# Reading an antibody's grip on an Alba-like protein, one mutation at a time

The surface covered here is a greasy helix lying beside the edge of a strand, with charged residues at its rim. It belongs to the DNA/RNA-binding protein Alba-like domain-containing protein from Arcella intermedia, possibly just one domain of it. The binder is an antibody Fv, a VH and a VL chain. Every structure and outcome below is computed, not measured: plausible, but only a prediction.

Target sequence: MSLFFYVDLATRFLEKGEHTVTLSALGFAITTAVTIAEILKGQDVVKIERIKTSLTTATDQNTQKPKIDIILRKSDNFNTVIEKKKTLAAENKAIREALNAVREKVQERIGKKST

Starting design: VH: QVQLVQSGAEVKKPGSSVKVSCKASGGSIIFFVISWVRQAPGQGLEWMGWIIAISGATNYAQKFQGRVIITADESSNTAYMELNSLKSEDTAVYYCAKLPTFNFPVTHPSGTDNEDIWGQGTMVTVSS VL: DIVLTQTPLSLPVSLGDQASISCRSSQSVINLNGEDSLHWYLQKPGQSPKLLIYKVSNRDSGVPDRFSGSGSGTDFTLKISRVEAEDLGVYFCSQEDTDNRVTFGAGTKLELK

Predicted complex (target, then binder):
Amino acid sequence: MSLFFYVDLATRFLEKGEHTVTLSALGFAITTAVTIAEILKGQDVVKIERIKTSLTTATDQNTQKPKIDIILRKSDNFNTVIEKKKTLAAENKAIREALNAVREKVQERIGKKST
Amino acid sequence: QVQLVQSGAEVKKPGSSVKVSCKASGGSIIFFVISWVRQAPGQGLEWMGWIIAISGATNYAQKFQGRVIITADESSNTAYMELNSLKSEDTAVYYCAKLPTFNFPVTHPSGTDNEDIWGQGTMVTVSS
Amino acid sequence: DIVLTQTPLSLPVSLGDQASISCRSSQSVINLNGEDSLHWYLQKPGQSPKLLIYKVSNRDSGVPDRFSGSGSGTDFTLKISRVEAEDLGVYFCSQEDTDNRVTFGAGTKLELK
Repeated sequence: MSLFFYVDLATRFLEKGEHTVTLSALGFAITTAVTIAEILKGQDVVKIERIKTSLTTATDQNTQKPKIDIILRKSDNFNTVIEKKKTLAAENKAIREALNAVREKVQERIGKKST
Repeated sequence: QVQLVQSGAEVKKPGSSVKVSCKASGGSIIFFVISWVRQAPGQGLEWMGWIIAISGATNYAQKFQGRVIITADESSNTAYMELNSLKSEDTAVYYCAKLPTFNFPVTHPSGTDNEDIWGQGTMVTVSS
Repeated sequence: DIVLTQTPLSLPVSLGDQASISCRSSQSVINLNGEDSLHWYLQKPGQSPKLLIYKVSNRDSGVPDRFSGSGSGTDFTLKISRVEAEDLGVYFCSQEDTDNRVTFGAGTKLELK
């Protein structure tokens, strides 16, 4: 799944009244968690409330791996940012539906011309 | 206490479709990842797909890609699984379940992510 | 998809026996958090499946301590130290991959001799 899938998921949980969401990752997945957090922060959707780090033992390698937990909270501008995102999404959906309707009519005409 | 209650048994002809419902009570479905799992008579469990109800995002097992549609409706607090182009091999008990989602890196704070919740199952029989 | 191979497929026992069920995965089941994403479910006759053990060795709430899970990499084991009548049924291992896709083993039927 793309990073933006998780960005959207975190945003939706916050919108539905969750106070916080947590990003958790171990080892090389930490870069993914930090990237998601920074995307949300750059969009002004969240503030980073807390970052917790630890070491844990990977079960199959008997080695320690770093772990991160990033606790995110709504930004001061959350509602404004969310309304803007919803407006853009509605406009893009309407455009895609209009394009698909045109494509369907074109395919119908092509089918009628064939024998 | 969250419960999942499924629609009743159905008998279908080959080539038709079935839509099974899964109503949540004791909590809002939007906070769940709902899986659909089927079990043919005398056989094992077969995962069909899931929906993340809050986003509407779905993931389907390759075997069912193109035949299965999983949806959720917040207003009725109900998830649905529709299976098209039914064959006799689709005769099974169909379960909806909130399965633990241990590999989601984004966790919501409501605290039920480790709990599994299963519907009672819906028998779907496909015969001529 | 990751294939889970359970052995044995049928395990006849007497009450009080120790039982051991194997689950082998076709590839590593380590999740993005570095944990083995391998779980065990029990389906008692006429019932829906129910989570028994998650992430290899963690017992779900209400699961007796006679159940234990172990393993790493691709080889996992469920043990029952002393089988009781309520333990009879079909045991499934399952895994969740990094795309959150789920697969189940074929099941092991624990039944009386």

Numbering simply runs along each chain as shown, not by an antibody scheme. On the target, the helix offers F5, Y6, L9, A10 and F13, with R12 and K16 adding positive charge. The strand offers T22, L23 and S24. In the starting model, VH does most of the work. CDR-H1 and CDR-H2 lie over the helix, with VH I52 on target F5 and VH I54 on target R12, F13 and K16. CDR-H3 reaches the strand, where VH P105 and VH T107 make backbone-to-backbone H-bonds with target S24 and T22, while VH V106 sits among Y6, L9, A10, F13 and L23. VL touches only the margin, through N33 on target L26. This is the first working design.

## CDR-H2 and its neighbours over the helix

Where does the candidate VH I52->R + I54->Y + S55->P + P105->I stand relative to the working design in terms of binding the target?

Prediction: behind it, so the working design stays. Before the change, VH I52 packs on target F5, I54 on R12, F13 and K16, and P105 on Y6, while S55 only grazes the helix. The candidate has no reliably modelled pose, so its new contacts can't be read. Arginine's charge may suit greasy F5 poorly, but four mutations came together and none can be singled out.

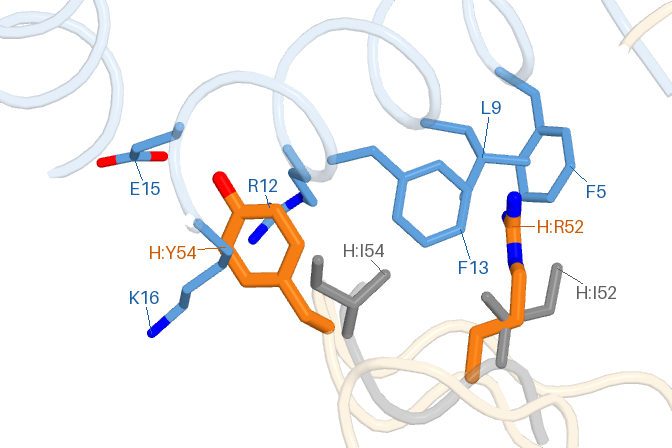
VH I52->R and I54->Y, laid onto the earlier design's pose near target F5, L9, R12, F13, E15 and K16; the old side chains are gray, the new ones orange and the target's residues blue. Dashes in these pictures mark polar contacts in a single prediction; some don't hold up in repeat predictions, and the text doesn't count them.

What is the binding outcome of VH I30->L + S55->Y + V106->L + VL L32->V?

Prediction: no meaningful shift, and nothing is carried forward. VH L30 keeps the old contact with target K16. VH Y55 packs on F5, D8 and R12 and adds an H-bond to D8, where serine made only light contact. VH L106 gives up Y6 but gains V21, and VH F104 now reaches L9. VL V32 loses its predecessor's faint touch on L26 and A29. Small gains and losses may cancel out.

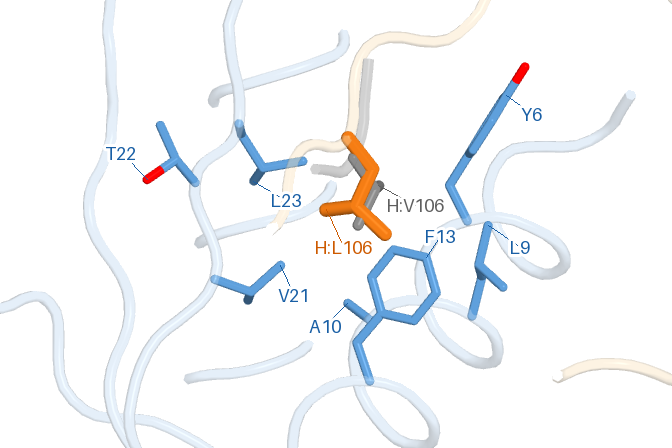
VH V106->L beside target Y6, L9, A10, F13, V21, T22 and L23.

## The rim: VH position 31 and VL position 32

Is binding to the target worse or better with VH F31->Y?

Prediction: neither; it is unchanged, and the working design keeps F31. Phenylalanine packs on target F13 and K16, and tyrosine holds F13 but lets K16 go. Both side chains are aromatic, which probably explains why the swap costs so little.

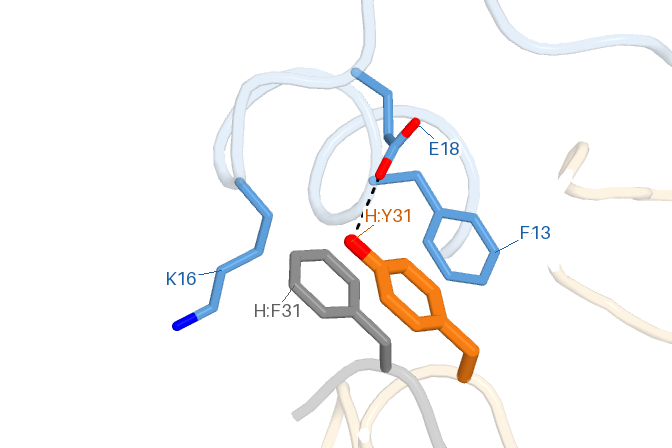
VH F31->Y near target F13, K16 and E18.

Now for the light chain: what does VL L32->Y do to complex formation with the target?

Prediction: complex formation is left unaffected, and the mutation is not adopted. Leucine lightly touches target L26 and A29, whereas tyrosine packs properly on A29 alone. A firmer hold on one small alanine is probably a minor gain.

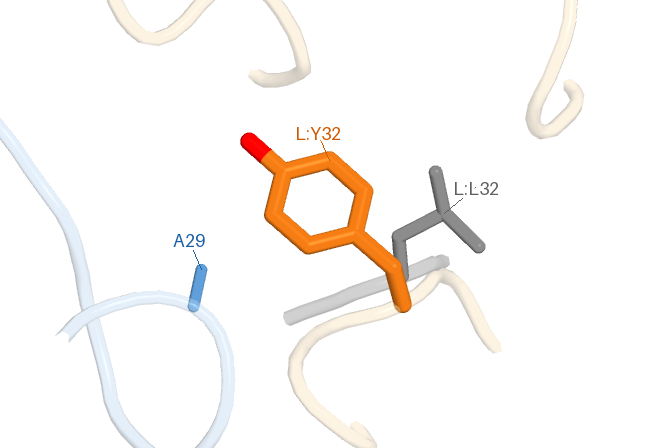
VL L32->Y near target A29, with the old binder laid onto the new pose.

## VH position 55, then back to VL position 32

Does VH S55->L make this binder stickier to the target?

Prediction: yes, stickier, and L55 joins the working design. The small, polar serine only grazes target F5, D8 and R12. Leucine packs on F5, D8 and L9, and elsewhere the backbone of VL G34 gains an H-bond to K65. The likely reason is that a greasy side chain suits greasy F5 and L9 better than serine does.

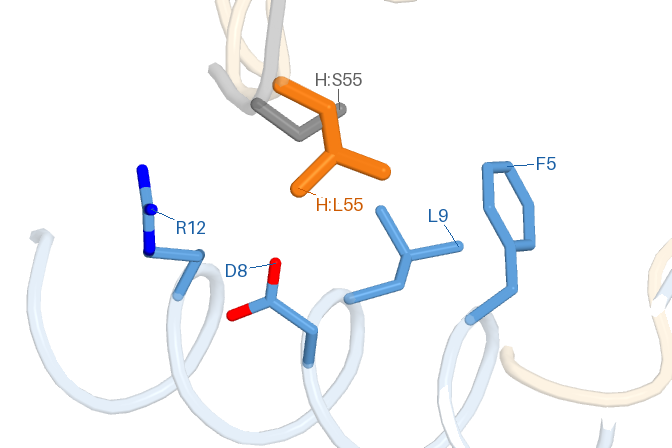
VH S55->L near target F5, D8, L9 and R12.

With L55 in place, would the VL L32->I candidate bind the target less well than the working design?

Prediction: no, about as well, so VL L32 stays. In this pose leucine skims target Y6 and A29, and isoleucine skims A29 only. The two side chains are alike in size and greasiness, and neither has much of a hold to lose.

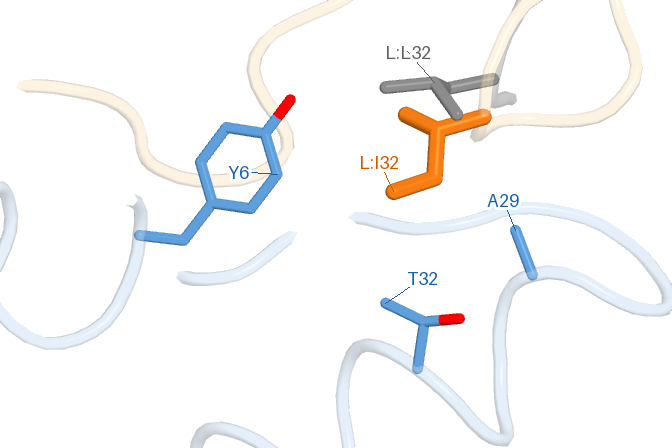
VL L32->I near target Y6, A29 and T32.

What if that side chain is removed altogether: where does VL L32->G stand relative to the working design?

Prediction: level with it, and again VL L32 is kept. Glycine still lightly touches target A29, while the faint contact with Y6 disappears. This suggests that the leucine side chain contributes little here.

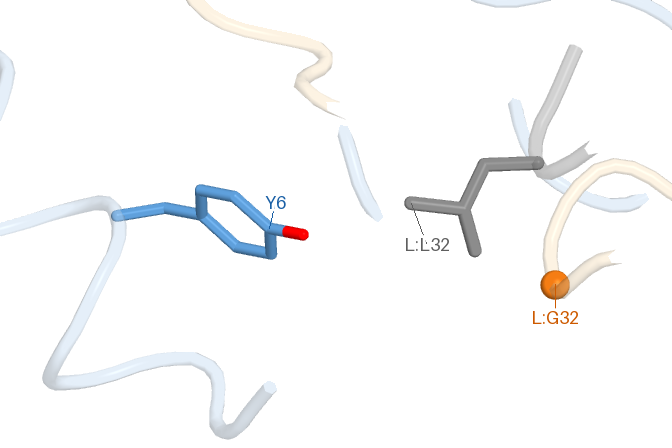
VL L32->G near target Y6.

Back on the heavy chain, what is the binding outcome of VH L55->W?

Prediction: a large reduction, so L55 stays. Leucine packs on target F5, D8 and L9, but the tryptophan candidate has no trustworthy modelled pose, leaving no new contacts to compare. Tryptophan's bulk may be too much for this spot, although the smaller ring of tyrosine was accommodated there earlier, in a combination.

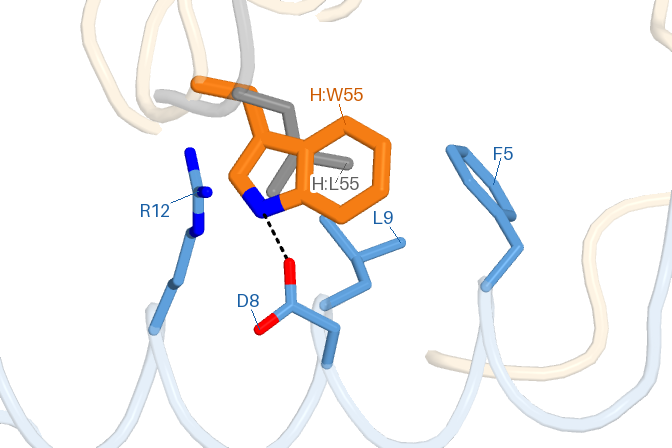
VH L55->W near target F5, D8, L9 and R12.

## Combinations that span both chains

Is binding to the target worse or better with VH F31->Y + F102->R + P105->R + VL L32->S?

Prediction: worse, and the working design is unchanged. VH Y31 keeps target F13 and gains an H-bond to E18, though it loses K16. VH R105 keeps the backbone H-bond with S24 but no longer packs on Y6. VH position 102 has no steady contact before or after, and VL S32 loses its light touches. The whole pose shifts: VH F104 gains L23, A25 and A33, while VL G34 loses its H-bond to K65 and VL E35 its packing on L26. Trading packing on Y6 for a charged side chain may hurt, but the mutations can't be separated.

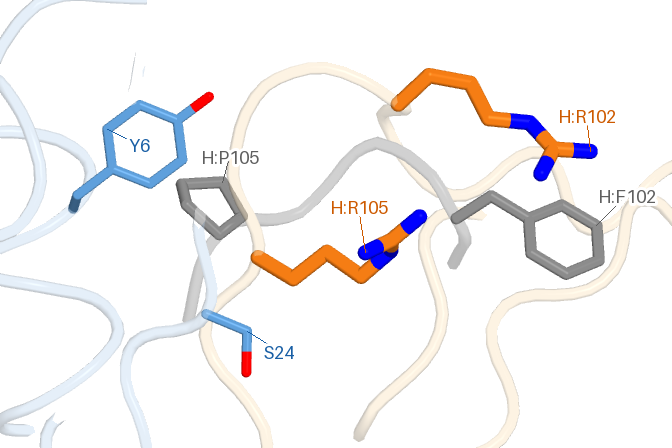
VH P105->R and F102->R near target Y6 and S24.

What does VH F31->Y + L55->R + VL N33->G + S57->N do to complex formation with the target?

Prediction: complex formation is disfavoured, and none of the four is kept. VH R55 forms a salt bridge with target D8 and still packs on F5, but it leaves L9 and sits close to R12, which is also positive. VH Y31 gains an H-bond to E18, and VL N57 packs on Q61. VL G33 swaps faint touches on S24, A25 and L26 for one on F28. As the pose shifts, VH T107 loses its side-chain H-bond to the backbone of T22, VH H108 leaves F13 and VL E35 leaves L26. Repulsion between the two arginines may offset the salt bridge, though the blame can't be assigned to one mutation.

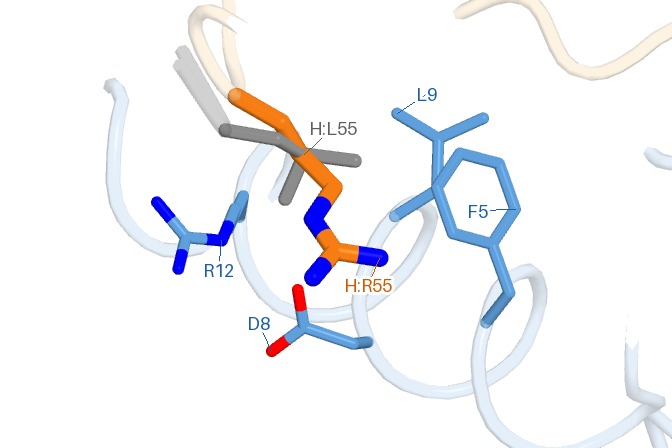
VH L55->R near target F5, D8, L9 and R12.

## CDR-H3 along the strand

Does VH H108->P make this binder stickier to the target?

Prediction: no, about equally sticky, and H108 remains. Both histidine and proline pack on target F13 and E18. With the same neighbours touched, the steady outcome is no surprise.

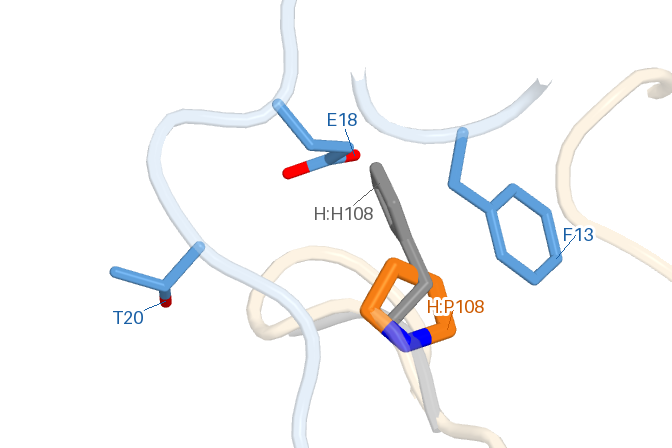
VH H108->P near target F13, E18 and T20.

One step back along the loop, would the VH V106->W candidate bind the target less well than the working design?

Prediction: no, about as well, and V106 stays. Valine packs on target Y6, A10, F13 and L23. Tryptophan keeps Y6 and L23, adds I36 and drops the other two. The backbone H-bonds from VH P105 to S24 and from VL G34 to K65 also vanish. The larger greasy surface may make up for those losses.

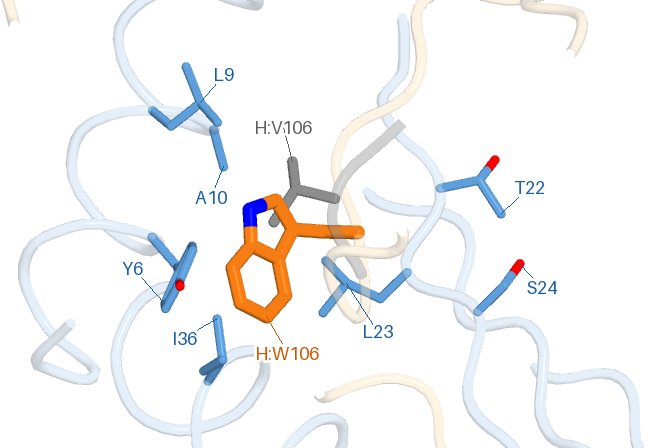
VH V106->W near target Y6, L9, A10, T22, L23, S24 and I36.

Where does VH P109->I stand relative to the working design?

Prediction: behind it, so P109 is retained. Proline lightly touches target E18 and T20, and isoleucine packs more firmly on E18. The contacts therefore don't explain the drop. Losing proline's stiffness in the loop is one possible cause.

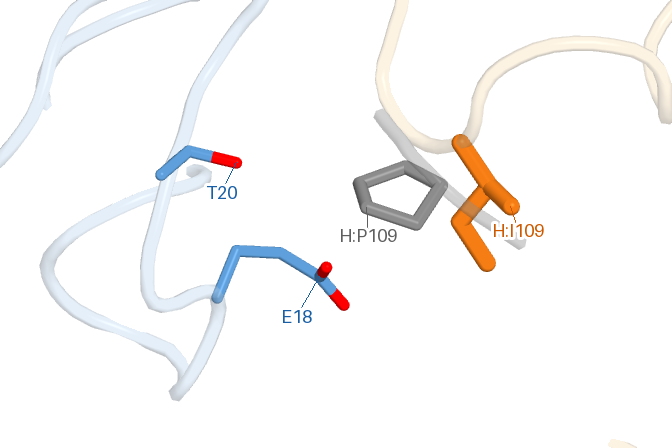
VH P109->I near target E18 and T20.

What is the binding outcome of VH P105->L?

Prediction: an improvement, and L105 enters the working design. Proline packs on target Y6 and shares a backbone H-bond with S24. Leucine keeps both and also packs on A25 and T32. Elsewhere, the backbone of VH N103 gains an H-bond to Y6, and the side chain of VL N33 gains one to the backbone of L26. Leucine's longer greasy side chain probably helps by covering more of the surface.

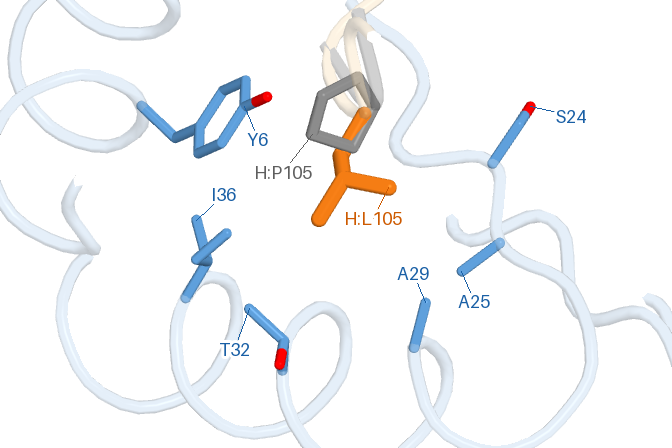
VH P105->L near target Y6, S24, A25, A29, T32 and I36.

Is binding to the target worse or better with VH F31->Y + I52->L + T107->K + H108->P?

Prediction: better, and all four mutations are carried forward together. VH Y31 leaves target K16 but gains an H-bond to E18. VH L52 keeps F5 and adds L9. VH K107 loses threonine's side-chain H-bond to the backbone of T22, yet keeps the backbone pairing and packs on T22 and S24, despite lying near positive K67. VH P108 gives up histidine's H-bond to E18 and only skims F13, while VH F104 gains M1 and VH P109 gains F13. Added greasy packing may help. F31->Y and H108->P each came out level alone in earlier backgrounds, and the other two were not tried alone, so the credit stays shared.

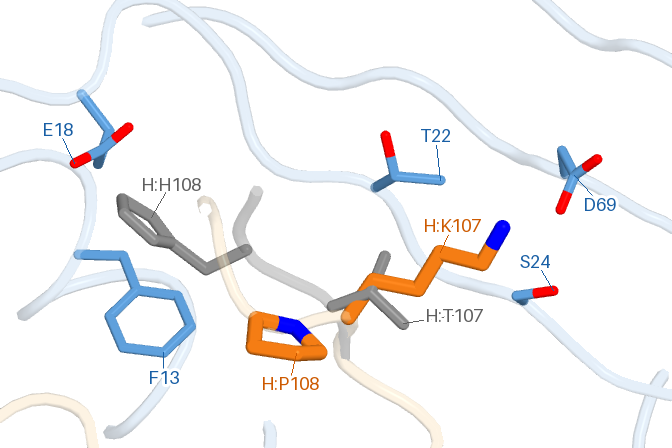
VH T107->K and H108->P near target F13, E18, T22, S24 and D69.

What does VH L99->G do to complex formation with the target?

Prediction: complex formation is disfavoured, and L99 stays. Neither leucine nor glycine at this position has a steady contact with the target. The visible loss is indirect: VH F104 no longer packs on M1. Glycine's flexibility may loosen the loop that presents F104.

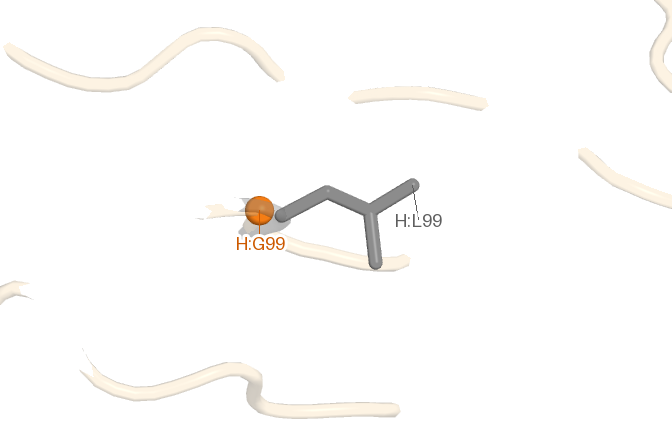
VH L99->G, with no target residue close enough to be drawn.

## What this target wants from a binder

The best design overall is the one that took on VH F31->Y, I52->L, T107->K and H108->P, on top of S55->L and P105->L. It is predicted to bind far better than the starting design.

Final design: VH: QVQLVQSGAEVKKPGSSVKVSCKASGGSIIYFVISWVRQAPGQGLEWMGWILAILGATNYAQKFQGRVIITADESSNTAYMELNSLKSEDTAVYYCAKLPTFNFLVKPPSGTDNEDIWGQGTMVTVSS VL: DIVLTQTPLSLPVSLGDQASISCRSSQSVINLNGEDSLHWYLQKPGQSPKLLIYKVSNRDSGVPDRFSGSGSGTDFTLKISRVEAEDLGVYFCSQEDTDNRVTFGAGTKLELK

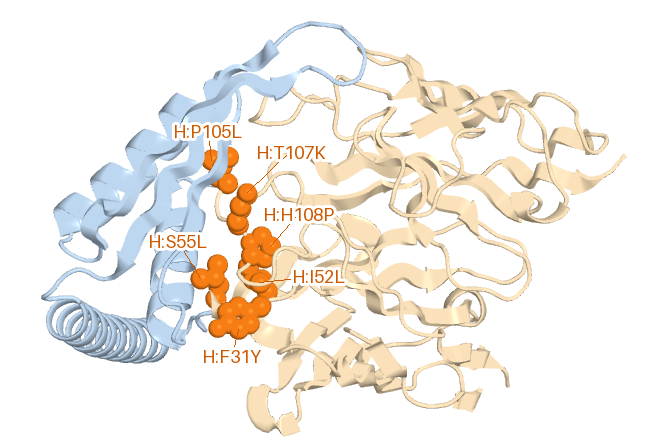
The whole final complex, with the target in pale blue, the binder in pale orange and the side chains that differ from the start as orange spheres.

The predictions favor a binder that lays medium-sized greasy side chains along the target's helix. The clearest cases are VH 55 and VH 105, where leucine alone improved the predicted outcome. At 55 it covers F5, D8, L9 and R12 in the final model; at 105 it covers Y6, A25 and T32 while the backbone pairs with S24. Leucine at VH 52, on F5 and L9, fits the same pattern, but its own share is unproven.

VH 106 also belongs in this greasy patch. Valine and tryptophan are predicted to serve about equally, and leucine did no visible harm in a combination. VH 31 wants an aromatic ring on F13; tyrosine can add an H-bond to E18, though alone it brought no predicted gain. Around the rim, VH E74 pairs its negative charge with K16, and at VH 107 a lysine is tolerated near K67 as part of a winning set.

The predictions advise against tryptophan at VH 55, and more tentatively against arginine at 52, 55 or 105, since each arginine arrived with other mutations. They also favor keeping proline at VH 109 and leucine at VH 99, a reminder that residues with little or no contact can still matter. VL 32 is forgiving: tyrosine, isoleucine and glycine all came out level, so effort is probably better spent on the heavy chain's contacts with the helix and strand.